User: The target is bacterial glutamyl-tRNA(Gln) amidotransferase subunit E.

Target sequence: MSIIKDTIKAAMKEAMRAKEKERLSTIRMIQAEFKRIEVDERIEIDDERVLVVLDKMSKQRRDSMSQFQDAGRDELAAKEQADLDVIQSFLPAQLTADEIDQIVAQAITDSGAASMQDMGKVMAIVKPQIQGRADAGAVSGIVKAKLNA

Starting minibinder: SIFREVRRLLRKYRKLAAEGPLTEKEKREMKRAVKKGARKLRRAGEDPGASAAEKQRALDFLYDLWELLRDNGATMDDLEFIRETIKAIEKS

In silico complex, binder last:
Amino acid sequence: MSIIKDTIKAAMKEAMRAKEKERLSTIRMIQAEFKRIEVDERIEIDDERVLVVLDKMSKQRRDSMSQFQDAGRDELAAKEQADLDVIQSFLPAQLTADEIDQIVAQAITDSGAASMQDMGKVMAIVKPQIQGRADAGAVSGIVKAKLNA
Amino acid sequence: SIFREVRRLLRKYRKLAAEGPLTEKEKREMKRAVKKGARKLRRAGEDPGASAAEKQRALDFLYDLWELLRDNGATMDDLEFIRETIKAIEKS
């Protein structure tokens, strides 16, 4: 069961109704990726897996956009930016610095962490709360800084 | 030549796509042809004897193939293959 997949399906119907050709094309590409995974792995995709796919598609678009800009192909880079905008509209809201601070502070308290030796315990609590909503490497750096203070 | 072969490939599928969405069979055939053409373009672009113009021509055709795939429902992996091919030529 995937709430995000259902949201994307509804957005496809709305894009068809509104005759938004480029948005519809991007949504169809997203759905094709879900179907490929469902067929290849013989599963029904869930929200966790949908977020993984959307994150990967987003990264690919950023990498392509940078490469095309460096090559002077700004028209192709603009197509990548448009795709990225649509993909990111289906991702959950990103965590603010304050929200990340609160999650980390609470995880340190809940784990009883006192030193870098406890890093793994802290991250085990933090990772599920930040998945798809923050850069895990950046958050890991915040945890390290707090444990070394 | 490989450049004539790719030009013919682009012309064929652009015409088909203009007549309506590609069928699933046509998409599979297009993907196979694009991958074959991309590999040949890579060999041409990575050739130590290739002129700067020949290298750039190979790159230009690869951007056209990327756009053809993107516009006709290609997967992330298909698009990444073309992008990696472009990178390989640029680094050669």
């Amino acid at each position: 069961m995937s709430i995000i997949k259902d949201t994307i399906k509804a957005a496809m119907k709305e894009a068809m109704r509104a005759k938004e050709k480029e948005r519809l094309s991007t949504i169809r590409m997203i759905q094709a990726e879900f179907k490929r995974i469902e067929v290849d792995e013989r599963i029904e995709i869930d929200d966790e897996r949908v977020l993984v796919v959307l994150d990967k598609m987003s990264k690919q678009r950023r990498d392509s956009m940078s490469q095309f800009q460096d090559a002077g192909r700004d028209e192709l880079a603009a197509k990548e930016q448009a795709d990225l905008d649509v993909i990111q509209s289906f991702l959950p809201a990103q965590l603010t610095a304050d929200e990340i601070d609160q999650i980390v502070a609470q995880a340190i308290t809940d784990s009883g962490a006192a030193s870098m030796q406890d890093m793994g315990k802290v991250m085990a609590i933090v990772k599920p709360q930040i998945q798809g909503r923050a850069d895990a490497g950046a958050v890991s750096g915040i945890v390290k800084a707090k444990l070394n203070a | 030549s490989i450049f004539r072969e790719v030009r013919r490939l682009l012309r064929k599928y652009r015409k088909l796509a203009a007549e309506g969405p590609l069928t699933e069979k046509e998409k599979r055939e297009m993907k196979r042809a694009v991958k074959k053409g991309a590999r040949k373009l890579r060999r041409a672009g990575e050739d130590p004897g290739a002129s700067a113009a020949e290298k750039q021509r190979a790159l230009d055709f690869l951007y056209d193939l990327w756009e053809l795939l993107r516009d006709n429902g290609a997967t992330m992996d298909d698009l990444e293959f073309i992008r990696e091919t472009i990178k390989a030529i640029e680094k050669s």

All structures and binding effects here are computed, not measured.

The first mutant combines Tyr63Ser and Glu80Ile. Binder Tyr63, on helix 3, rests against target Phe68, Arg73 and Leu76, while binder Glu80, on helix 4, grazes target Gln60. Should I expect the pair to boost binding?

Model: No, expect a steep decline. The mutant cannot be placed reliably on the target, so the starting design remains the parent. Serine is probably too small and polar to replace a ring covering that largely hydrophobic patch, though Glu80Ile may share the blame.

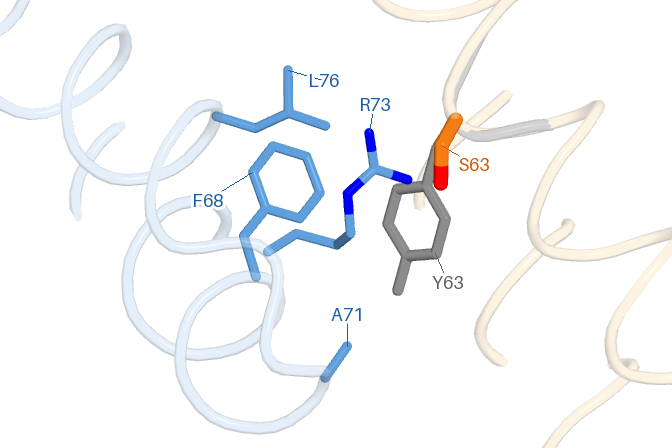
Tyr63Ser, overlaid on the parent's pose, with target Phe68, Ala71, Arg73 and Leu76 (old side chain gray, new one orange, target residues blue). Here and below, any dashes link polar atoms that lie close in one sampled model; the description keeps to bonds found in a majority of the models.

User: Binder Pro21 and Gly73 lie in loops, with no lasting target contact. If Pro21Glu and Gly73Ala were adopted, would they be worth keeping?

Model: Yes, predicted binding improves, and this becomes the parent. Both reach target Arg28: Glu21 forms a salt bridge, and Ala73 packs against it. Binder Arg83 also gains a hydrogen bond to target Ser64, and binder Lys87 meets target Gln67. Arginine offers both a charge and a surface to pack against, so either mutation could be helping.

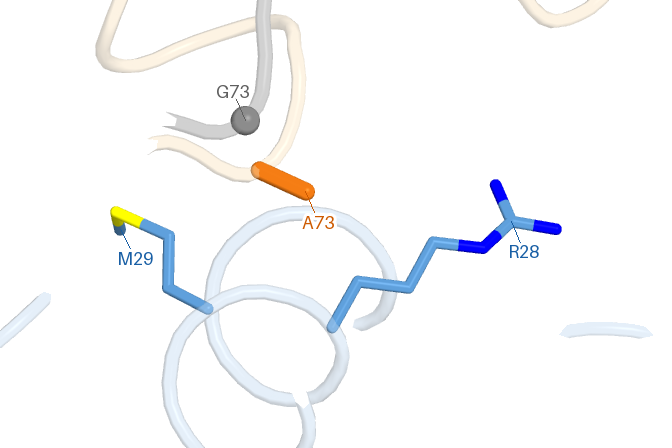
Gly73Ala with target Arg28 and Met29.

User: Binder Leu79, on helix 4, just brushes target Met29, Gln60 and Arg61. Gain, loss or no change from Leu79Gln?

Model: No real change is predicted, so the parent keeps leucine. Glutamine hydrogen-bonds to target Arg61, while binder Lys87 loses contact with target Gln67. The new bond may only repay the cost of taking an amide out of water.

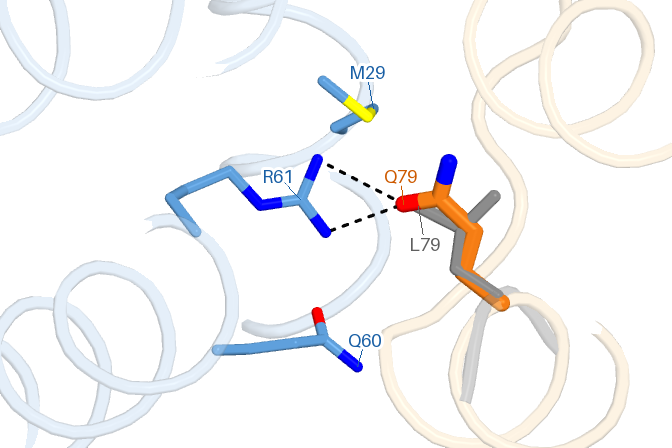
Leu79Gln with target Met29, Gln60 and Arg61.

User: Binder Trp66, on helix 3, lies against target Phe68, Leu76 and Glu80. Binder Ala73 touches target Arg28, and binder Asp77, on helix 4, skims target Glu33 and Arg36. Tag the mutant carrying Trp66Ala, Ala73Gln and Asp77Tyr: better, worse or tie.

Model: Worse, by a wide predicted margin, and all three are dropped. No dependable bound arrangement emerges. Stripping a large ring from the hydrophobic patch is a plausible cause, but its effect cannot be separated from the other two.

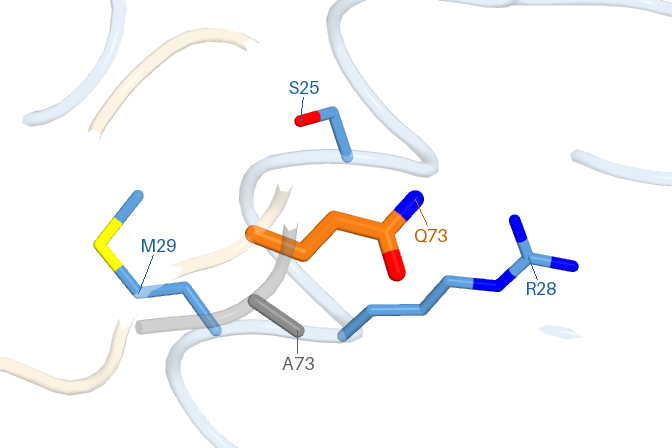
Ala73Gln with target Ser25, Arg28 and Met29.

User: Binder Glu67, on helix 3, forms a salt bridge with target Lys79, and binder Glu80 lightly touches target Gln60. What happens to binding if we go with Glu67Gly and Glu80Asp?

Model: It is predicted to weaken, so the parent stands. Gly67 only grazes target Leu76, while Asp80 gains a hydrogen bond to target Gln60 and a salt bridge with target Arg61. Among other shifts, binder Ala73 leaves target Arg28, and binder Met76 trades packing against target Glu33 and Lys56 for Met29. Losing the Lys79 bridge and putting flexible glycine in a helix may outweigh the gains.

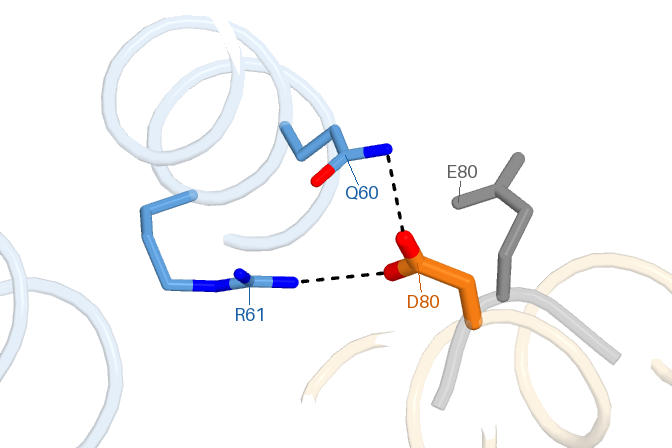
Glu80Asp with target Gln60 and Arg61.

User: Binder Thr75, in the loop before helix 4, leans on target Glu33. Should I expect Thr75Ser to boost binding?

Model: No, expect essentially no change. Serine lacks threonine's methyl group and hardly reaches target Glu33, which suggests that this contact contributes little. Threonine stays.

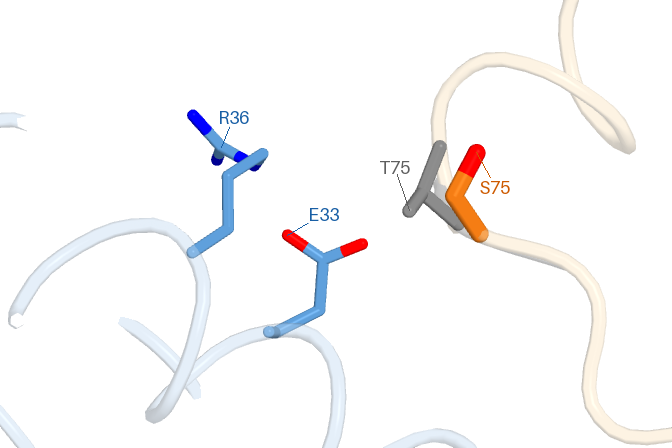
Thr75Ser with target Glu33 and Arg36.

User: Back to binder Leu79 and its faint contacts with target Met29, Gln60 and Arg61. Would Leu79Asn be worth keeping?

Model: No, modelled binding declines with it. Asparagine makes no persistent target contact. Since glutamine is tolerated, polarity alone is an unlikely cause. Asparagine's shorter reach and poorer fit to a helix are more plausible.

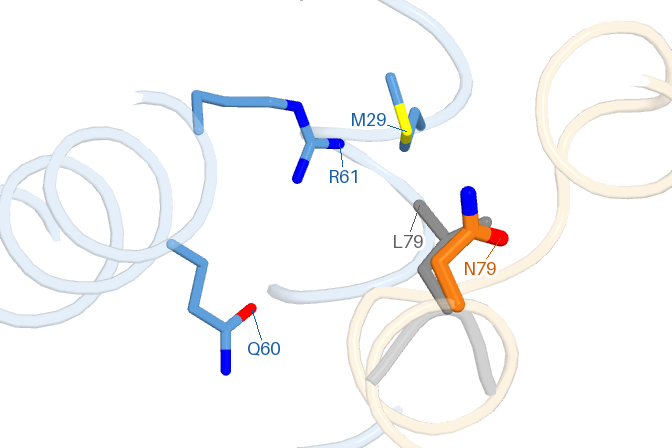
Leu79Asn with target Met29, Gln60 and Arg61.

User: Binder Trp66 sits against target Phe68, Leu76 and Glu80. Gain, loss or no change from Trp66Tyr?

Model: A predicted gain, making this the parent. Tyrosine keeps all three contacts and adds a hydrogen bond to target Glu80. Elsewhere, binder Glu24 pairs with target Lys35, binder Arg70 switches a salt bridge from target Glu22 to Glu80, and binder Arg83 exchanges its hydrogen bond to target Ser64 for packing against Phe68. A ring tipped with a hydroxyl seems well suited to a hydrophobic patch bordered by an acid.

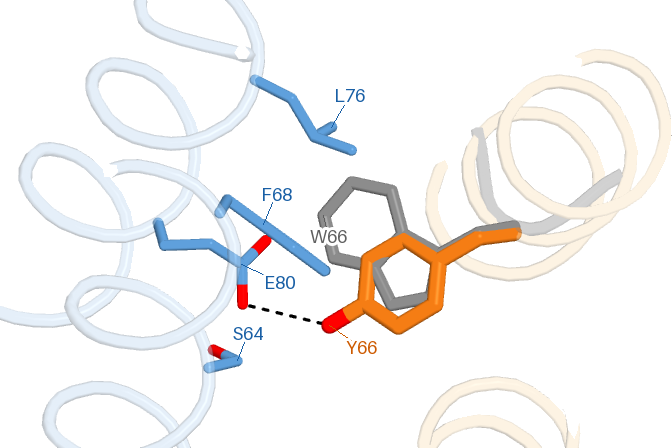
Trp66Tyr with target Ser64, Phe68, Leu76 and Glu80.

User: Binder Tyr63 covers target Phe68, Arg73 and Leu76. Tag the Tyr63Phe mutant: better, worse or tie.

Model: Worse in the prediction, so tyrosine stays. Phenylalanine keeps those contacts and adds target Ala71, so ring packing does not explain the drop. Losses elsewhere include the salt bridges from binder Asp60 to target Arg73 and from binder Glu24 to target Lys35. The hydroxyl may help organize the polar rim around Arg73.

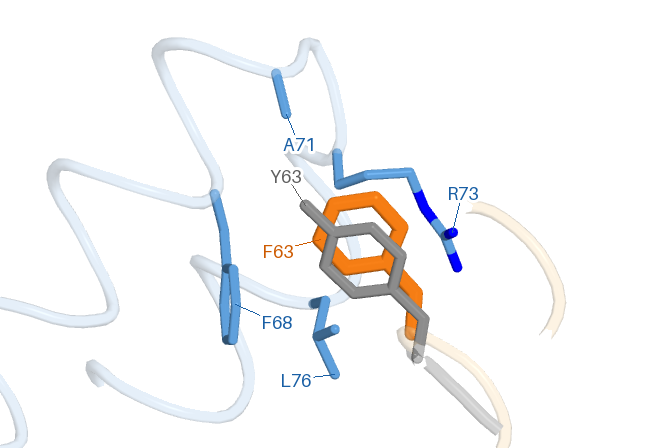
Tyr63Phe with target Phe68, Ala71, Arg73 and Leu76.

User: Binder Ala73 nestles against target Arg28. What happens to binding if we revert it with Ala73Gly?

Model: Predicted binding gets weaker, and alanine is retained. Glycine has no lasting target contact. Binder Glu24, Arg70 and Thr75 also lose contacts with target Lys35, Met29 and Ala32, respectively. This isolates the value of one methyl group, which probably supplies packing and steadies the loop.

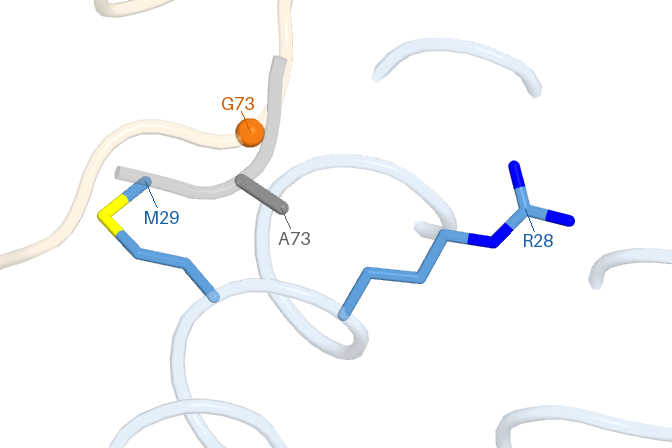
Ala73Gly with target Arg28 and Met29.

User: Binder Arg4, on helix 1, has no regular target partner, binder Ala73 meets target Arg28, and binder Lys87, on helix 4, rests on target Gln67. Should I expect Arg4Glu, Ala73Gly and Lys87Arg together to boost binding?

Model: No, expect a decline, so none is kept. Glu4 finds no partner, Gly73 only skims target Arg28, Met29 and Ala32, and Arg87 adds a hydrogen bond to target Gln67. Ala73Gly is unfavorable alone and could account for the result, with the other two failing to rescue it.

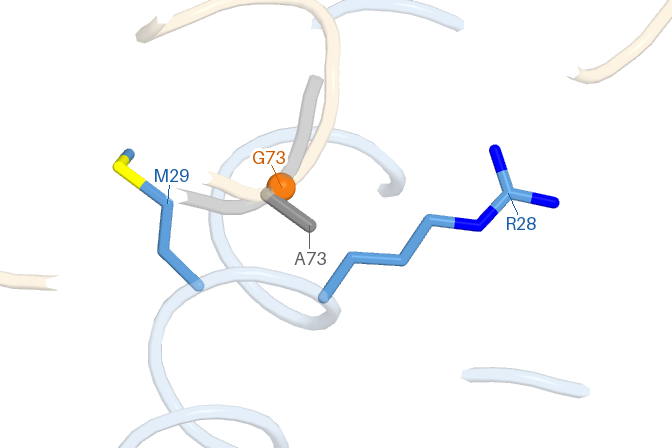
Ala73Gly in the triple mutant, with target Arg28 and Met29.

User: Binder Met76, on helix 4, lies among target Glu33, Lys56, Met57 and Gln60, with backbone hydrogen bonds to Glu33 and Gln60. If Met76Leu were adopted along with Ala73Gly, at the contact with target Arg28, would the pair be worth keeping?

Model: No, computed binding declines. Leucine touches the same four residues but lacks those hydrogen bonds, and Gly73 merely brushes target Ala32. Flexible methionine may fit better than branched leucine, but the glycine alone could explain the loss.

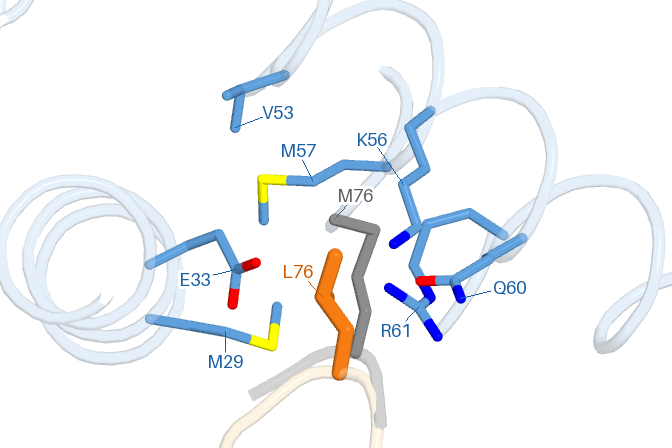
Met76Leu with nearby target residues, including Glu33, Lys56, Met57 and Gln60.

User: Binder Arg57, on helix 3, makes no sustained target contact. Gain, loss or no change from Arg57Lys?

Model: No appreciable change is predicted, and the parent stands. Lysine preserves the charge and likewise stays off the target. The bridge from binder Glu24 to target Lys35 disappears, suggesting that it is dispensable.

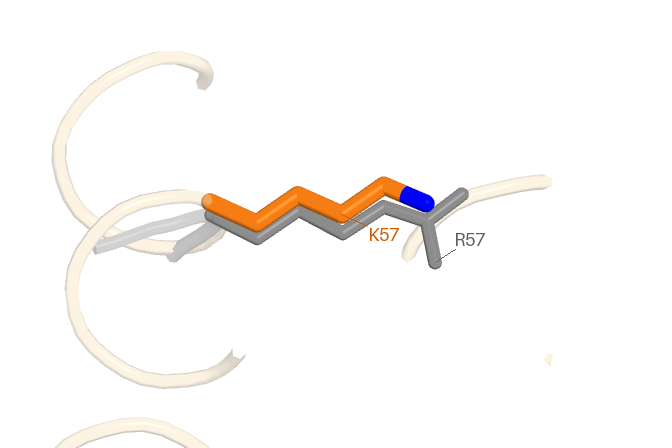
Arg57Lys, with no target residue near enough to draw.

User: Binder Glu21 forms a salt bridge with target Arg28. Tag the Glu21Asp mutant: better, worse or tie.

Model: A predicted tie, so glutamate stays. Aspartate makes the same bridge, perhaps because the loop can accommodate a shorter acid.

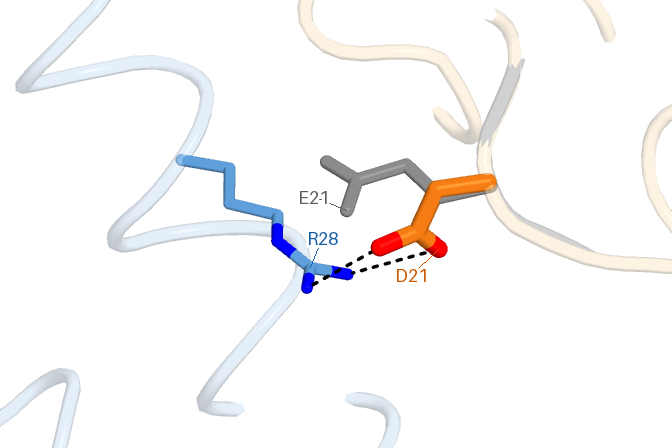
Glu21Asp with target Arg28.

User: Binder Leu16, on helix 1, has no stable target contact. What happens to binding if we go with Leu16Lys?

Model: Nothing really; predicted binding is roughly unchanged, and leucine stays. Lysine does not engage the target either, so its charge probably has little to act on.

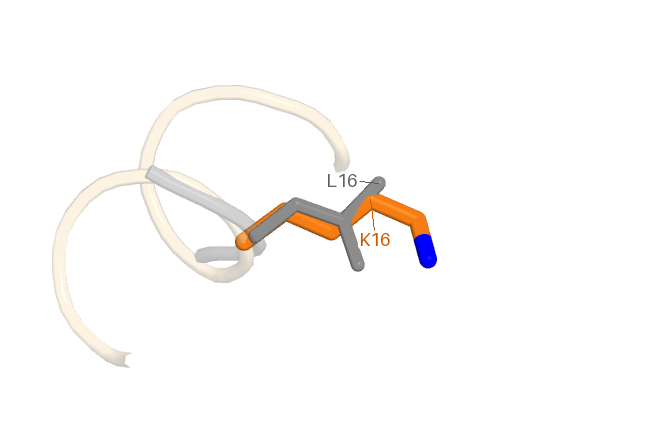
Leu16Lys, with no target residue close enough to show.

User: Binder Lys27, Arg57 and Asp78, on helices 2, 3 and 4 respectively, all lack lasting target contacts. Should I expect Lys27Leu, Arg57Lys and Asp78Glu together to boost binding?

Model: Yes, a boost is predicted, and all three are kept. None of the new residues engages the target, so their own contacts do not explain it. Binder Glu21 gains packing against target Arg28, however, and binder Asp71 gains a backbone hydrogen bond to it. Leucine and glutamate both suit helices and might subtly adjust the fold. Arg57Lys is neutral alone, but no single mutation can be credited.

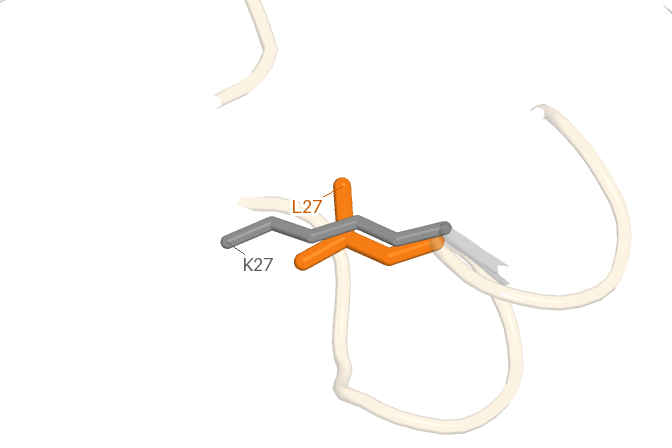
Lys27Leu, with no target residue within drawing range.

User: Which design is best overall?

Model: The one carrying Pro21Glu, Lys27Leu, Arg57Lys, Trp66Tyr, Gly73Ala and Asp78Glu. It is predicted to bind far better than the starting design, with a confidently modelled interface.

Its sequence: SIFREVRRLLRKYRKLAAEGELTEKELREMKRAVKKGARKLRRAGEDPGASAAEKQKALDFLYDLYELLRDNAATMDELEFIRETIKAIEKS

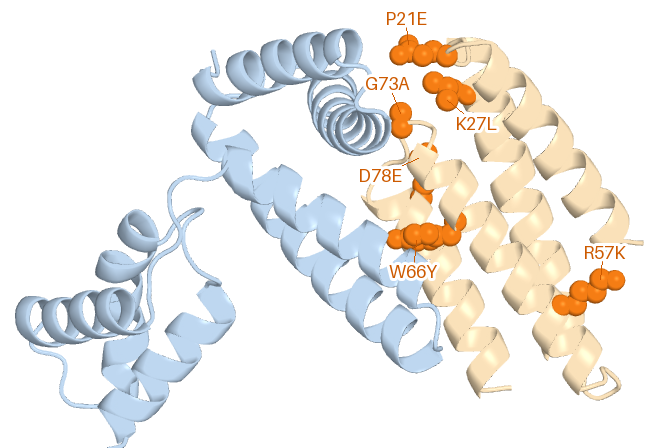
The whole final complex, with the target pale blue, the binder pale orange and side chains that differ from the start as orange spheres.

User: What does this target want from a binder?

Model: The predictions favor tyrosines at binder positions 63 and 66, covering target Phe68 and Leu76. Tyrosine beats phenylalanine at 63 and tryptophan at 66, where it hydrogen-bonds to target Glu80. Complementary charges surround these rings: binder Asp60 with target Arg73, binder Glu67 with target Lys79, and binder Arg70 with target Glu80 and Asp83.

Near target Arg28, they favor alanine over glycine at binder position 73 and accept either acid at 21. On helix 4, the best model sets the long, nonpolar binder Met76 among target Glu33, Lys56, Met57 and Gln60, and binder Arg83 and Lys87 against target Gln67, though none of these is tested alone.

The predictions argue against asparagine at binder position 79, where leucine and glutamine both serve. Less certainly, since the evidence comes from combined mutations, they disfavor small residues at binder positions 63 and 66 and glycine at 67. An extra hydrogen bond or salt bridge does not by itself ensure better predicted binding.